A minibinder for a CheX-like protein from Desulfobotulus

The target was a chemotaxis phosphatase CheX-like protein from Desulfobotulus: MEQNLKKAMQNSISEVLGTMFYMPLEFDPDETLSGSRLLSLPDIQASILCFDGPFSGCLVMLVPGELLALMTADFMGEREVSAMDMEGTLKEITNMVAGNTFSNYDCHMEFCLGIPEIIDAANGSHGVFSRKGIFLMVESVDGPLGVWMGLGA

The starting design was a helical minibinder of 71 residues: NEELKKLLSFFDQLMEMLAEVVKRDPKAAQKYFDKAMKAVDLMREEFPDDPEVQEEAKKMEKEAKEVMSKA

Structure prediction before any mutation:
Amino acid sequence: MEQNLKKAMQNSISEVLGTMFYMPLEFDPDETLSGSRLLSLPDIQASILCFDGPFSGCLVMLVPGELLALMTADFMGEREVSAMDMEGTLKEITNMVAGNTFSNYDCHMEFCLGIPEIIDAANGSHGVFSRKGIFLMVESVDGPLGVWMGLGA
Amino acid sequence: NEELKKLLSFFDQLMEMLAEVVKRDPKAAQKYFDKAMKAVDLMREEFPDDPEVQEEAKKMEKEAKEVMSKA
């Protein structure tokens, strides 16, 4: 389950960011959430989408604020973007990655996907980061980002 | 060198995406081209004293511009 789910997450984020944000990606397969230090960044932006079905959990997109600003500008075709634009973009990314992940994992499984919400991920205090989960460390030409899937209810 | 391999991989992926859209979607092509040029610029900046990397960056820039000229 975990290895196939991690692969589906990789394929999902590659498809979404490559086509919608013009961002090819590379992955660091040995990196952990704590080792990455993404949660230690004071400007880390996070969006969470919880799901329920054959198994339950939450998917979290973790994007440093400077990178999110660049991604938002590319997505919108603008030079300058607002904080609301950045939050909206991050939520849309989260929604697309979550939907695409479960479609790639097993298109016959039925999941009920929640609505993406912005959360405070700084210093890793949110309970989702204490769950057993799957982490992707993602490299791009504009810098690193992460995807965390915290499993369980 | 691991950083150089990543930059080359990003450029190769961007050139694939650029070639796919260059005739049918000029706006997307410009976006992929700009990102490809950023990878080239990073190669120049990160390896300033490596003449082989500097020559490769020139070839990569020429390749990307040739693809865009077919738009």

The site on the target centered on two loop segments, Y22 to L25 and S140 to D142, bordered by E26 and E139 in strands and by G18, T19, F21 and D74 in helices. At the start, binder helix 1 lay against the target's P24 to E26 and E139 to V141, while helix 2 met G18, Y22, D74 and D142. All structures and changes in binding were computed from modeled interfaces, not measured. Each trial made a substitution in the best design so far, called the parent.

Trial 1. The L42→I variant was predicted to bind on par with the parent. In binder helix 2, leucine only grazed the target's V141, and isoleucine did the same. Binder S9 gained packing against target E26, but with no evident benefit, and the parent was kept.

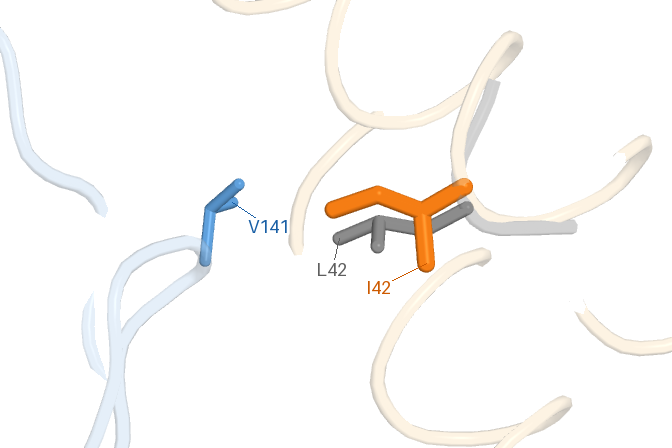
L42→I beside target V141, with the old side chain in gray, the new one in orange and the target's residues in blue. The close-ups each come from a single predicted structure, whose polar contacts are dashed; only those that persist from model to model count as bonds in the text.

Trial 2. In terms of predicted binding, F10→H made the binder inferior to the parent. The phenylalanine, in helix 1, had rested on the target's P24, L25, E26, E139, S140 and V141. With histidine, the binder could not be placed reliably. A polar imidazole probably suited the nonpolar core of this patch poorly, and the substitution was dropped.

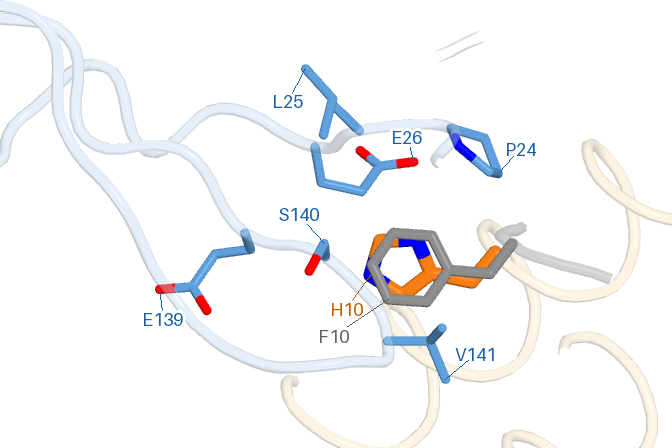
F10→H with target P24, L25, E26, E139, S140 and V141.

Trial 3. Computed affinity after K35→E stood far below that of the parent. From helix 2, the lysine had formed salt bridges with the target's D74 and D142. The variant had no dependable binding geometry, plausibly because a carboxylate between two aspartates would turn attraction into repulsion. Lysine stayed.

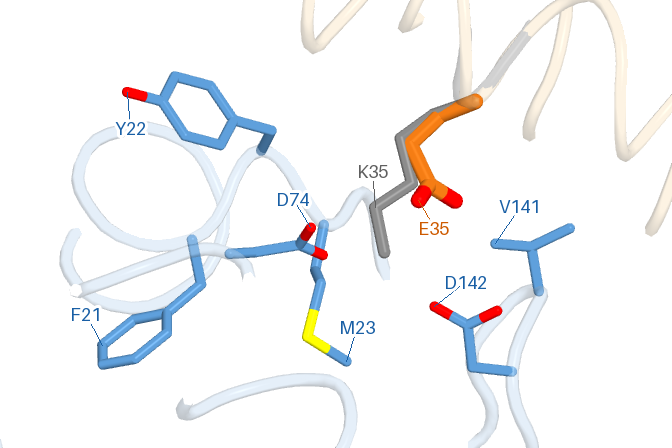
K35→E laid onto the parent's pose, with target residues including Y22, D74 and D142.

Trial 4. When K6→L was modeled, the complex with the target was stabilized. Lysine at this helix 1 position had only brushed the target's E139, whereas leucine packed against E26. Glutamate has methylene groups as well as a charge, and covering them may have been worth more than a lysine that formed no salt bridge. This variant became the parent.

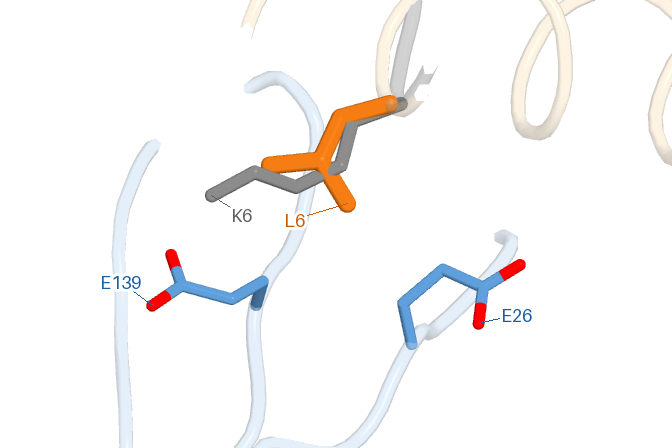
K6→L with target E26 and E139.

Trial 5. The S9→T variant was expected to bind more weakly than the parent. Serine, in helix 1, both packed against the target's E26 and hydrogen-bonded to it. Threonine kept only the packing, and binder Q13 also lost its hydrogen bond to the backbone of target L25. The added methyl group may have turned the hydroxyl away and shifted the local fit. Serine was retained.

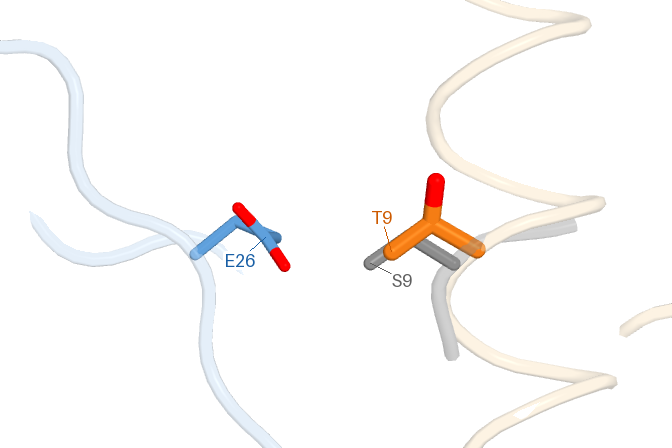
S9→T with target E26.

Trial 6. For binding the target, F10→L was predicted to make the binder far superior to the parent. Leucine held on to the target's L25, E26, S140 and V141 while giving up P24 and E139. Elsewhere, binder M17 gained packing against target G18 and P24, and binder K38 against target V141. A smaller side chain that, unlike histidine, remained nonpolar apparently let both helices settle better. The substitution was carried forward.

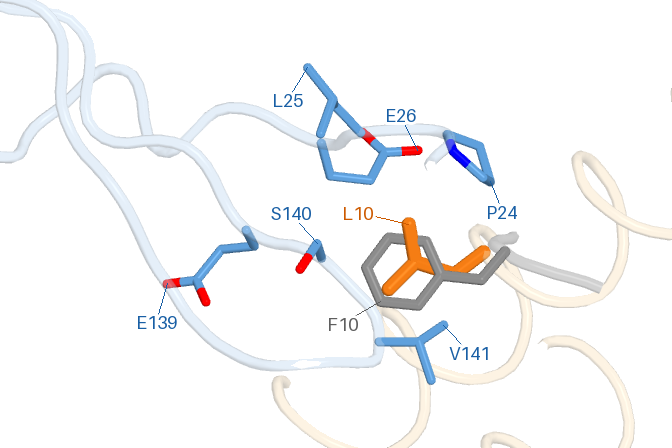
F10→L with target P24, L25, E26, E139, S140 and V141.

Trial 7. Predicted affinity after K35→Q fell far below that of the parent. Lysine had lain against the target's Y22 while bridging D74 and D142. Glutamine made only glancing contact with target Y22, M23, V141 and D142, and binder M17 came away from target G18. A neutral amide seemed unable to replace the positive charge, and the parent was kept.

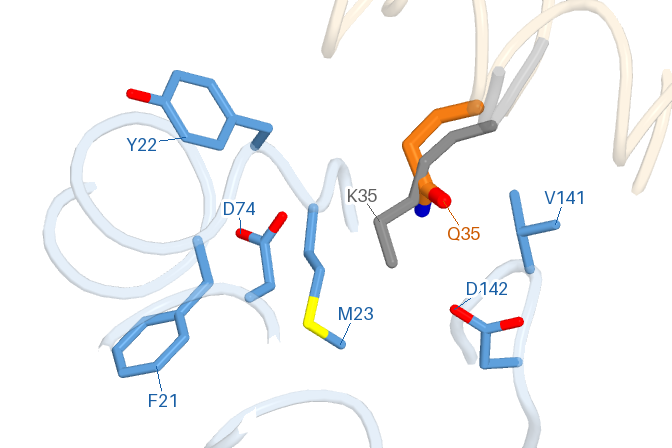
K35→Q with target F21, Y22, M23, D74, V141 and D142.

Trial 8. When K59→E was modeled, the stability of the complex was essentially unaffected. Neither residue at this helix 3 position made lasting contact with the target, which probably explained why a charge reversal was tolerated. It was not adopted.

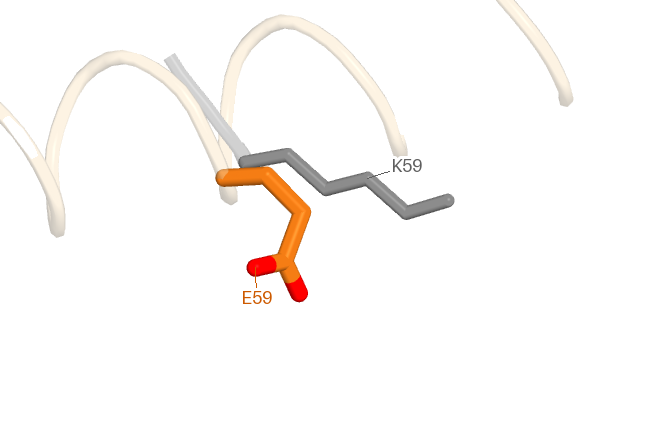
K59→E, with no target residue near enough to be drawn.

Trial 9. The L14→A variant was predicted to bind more strongly than the parent. Alanine, in helix 1, still touched the target's P24, and new packing appeared between binder M17 and target M23, binder A28 and target Y22, and binder K35 and target P24. In exchange, binder L10 left target E26, binder M17 left target G18, and binder K38 lost its salt bridge to target D142. Less bulk may have let the target's loop nestle between the helices. This variant became the parent.

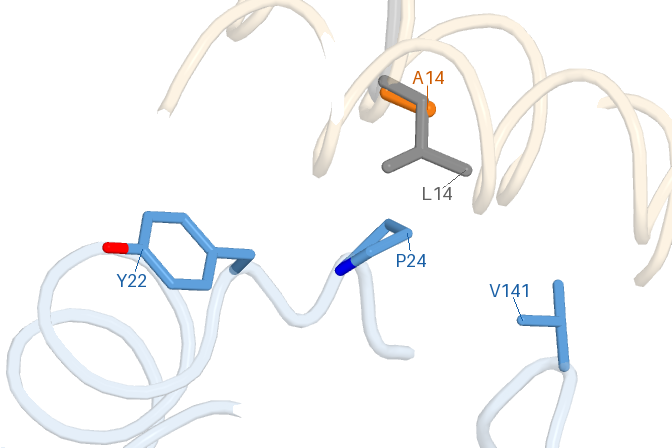
L14→A with target Y22, P24 and V141.

Trial 10. K35→Q, tried on the new parent, left the binder inferior in modeled binding. Lysine now packed against the target's Y22, P24 and V141 besides pairing with D74 and D142, and glutamine preserved only the P24 contact. Binder L10 regained target E26, and binder K38 regained its salt bridge to target D142, which may have softened the loss relative to trial 7. The substitution was dropped.

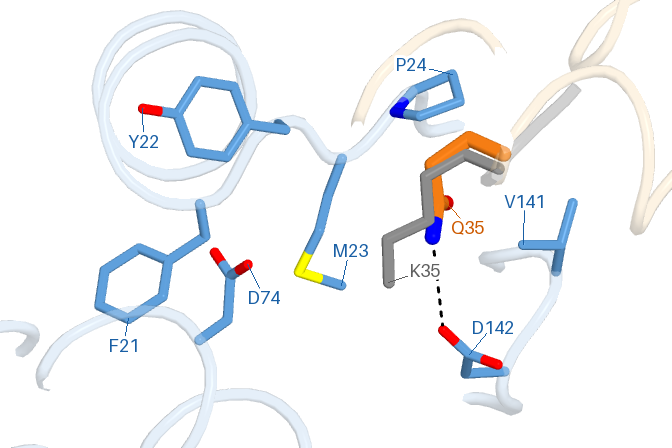
K35→Q with target residues including Y22, P24, D74 and D142.

Trial 11. Expected affinity after K35→L stood far below that of the parent. No trustworthy arrangement of the complex emerged, so leucine's contacts could not be read. It could in principle mimic the hydrocarbon stem of lysine, but not the salt bridges to the target's D74 and D142, suggesting that packing alone was insufficient here. The parent was unchanged.

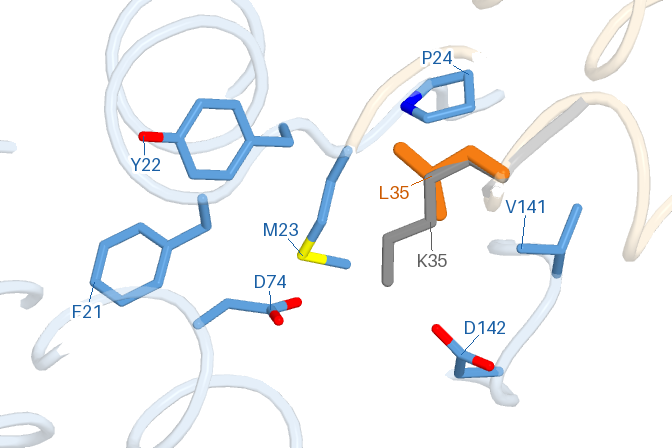
K35→L laid onto the parent's pose, with target residues including P24, D74 and D142.

Trial 12. When M60→K was modeled, the complex was about as stable as before. Like the neighboring position 59, this helix 3 position had no persistent contact with the target before or after substitution. The new charge presumably had no partner across the interface, and methionine stayed.

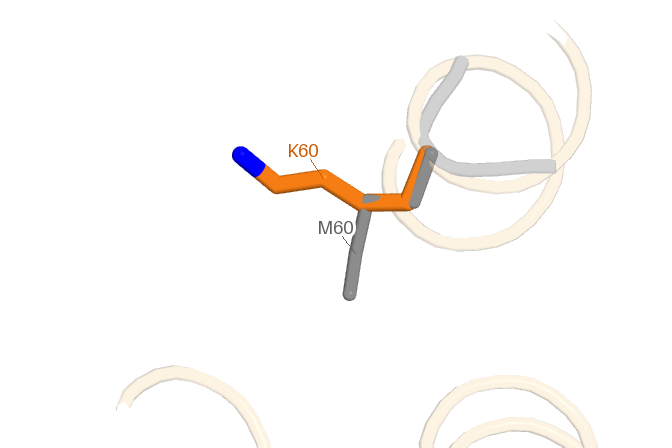
M60→K, with no target residue close enough to appear.

Trial 13. The Y32→I variant was predicted to show weaker binding than the parent. The tyrosine, in helix 2, had hydrogen-bonded to the backbone of the target's G18 and packed against Y22. Isoleucine kept the packing but had no hydroxyl for the bond, a likely cause of the decline. Binder A14 also lost target P24 and binder K35 lost target Y22, although binder K38 recovered its salt bridge to target D142. Tyrosine was retained.

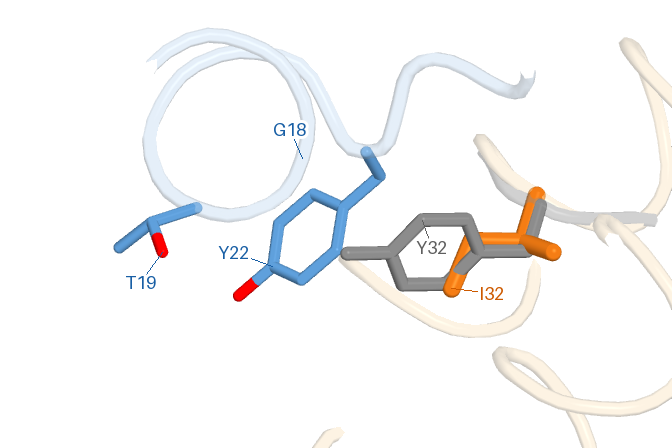
Y32→I with target G18, T19 and Y22.

Trial 14. In computed binding, Y32→T made the binder inferior to the parent. Threonine touched the target's Y22 but made no bond to G18, probably because its hydroxyl lacked tyrosine's reach. Target Y22 gained packing from binder M17 while losing it from binder K31 and K35. Binder K31 packed against target D74 instead, and binder A14 parted from target P24. The parent was kept.

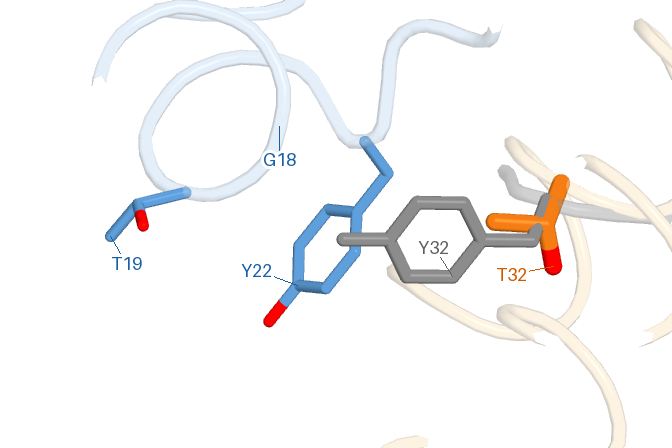
Y32→T with target G18, T19 and Y22.

Trial 15. Modeled affinity after K35→R stood below that of the parent. Arginine retained the salt bridge to the target's D74 and the packing against P24, and added hydrogen bonds to the backbone of F21 and Y22. However, it lost the bridge to target D142 and the packing against Y22 and V141. Positive charge was apparently not enough, as the broad guanidinium group did not engage both aspartates. Lysine stayed.

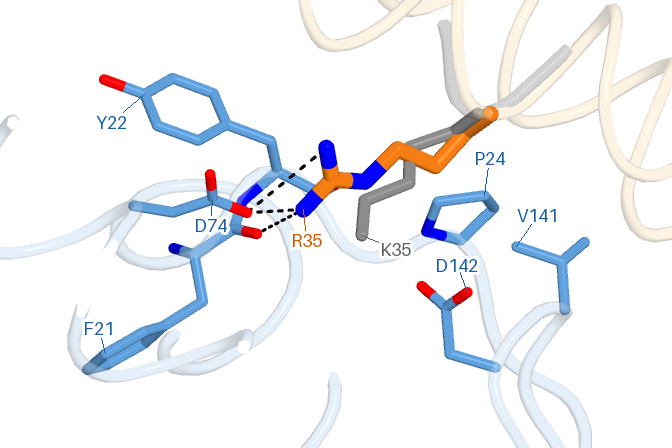
K35→R with target F21, Y22, P24, D74, V141 and D142.

Trial 16. When K38→A was modeled, the complex was greatly destabilized. Both residues at this helix 2 position packed against the target's V141, and the only contact lost was between binder K35 and that valine. This hardly explained so large an effect. Lysine may have contributed attraction to the nearby target D142 even without a salt bridge in the parent. The substitution was dropped.

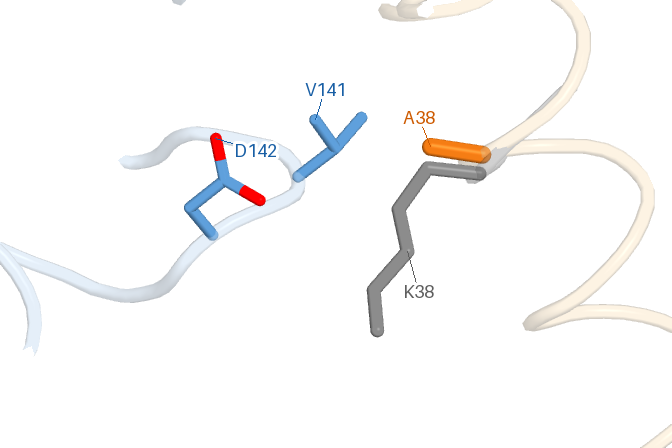
K38→A with target V141 and D142.

The best design overall was K6→L + F10→L + L14→A, which had a confidently modeled interface and was predicted to bind far better than the starting design.

Its sequence was: NEELKLLLSLFDQAMEMLAEVVKRDPKAAQKYFDKAMKAVDLMREEFPDDPEVQEEAKKMEKEAKEVMSKA

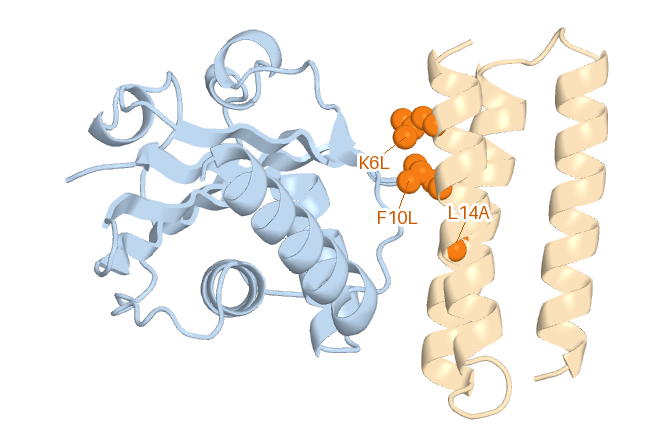
The whole final complex, with the target in pale blue, the binder in pale orange and the side chains that differ from the start as orange spheres.

On binder helix 1, the predictions favored nonpolar side chains of modest size: leucine at 6 against the target's E26 and E139, leucine at 10 against P24, L25, S140 and V141, and alanine at 14 against P24. They also favored serine at 9, hydrogen-bonded to target E26. Binder Q13 and M17 completed this face but were never varied.

On binder helix 2, they favored tyrosine at 32 to reach the backbone of target G18, lysine at 35 to pair with both target D74 and D142, and lysine at 38 beside target V141. The substitutions at binder positions 42, 59 and 60 made little predicted difference. The choices to avoid in the binder, by the same predictions, were threonine at 9, histidine or the bulkier phenylalanine at 10, leucine at 14, shorter side chains at 32, truncation at 38, and every replacement tried at 35, even one that kept the charge.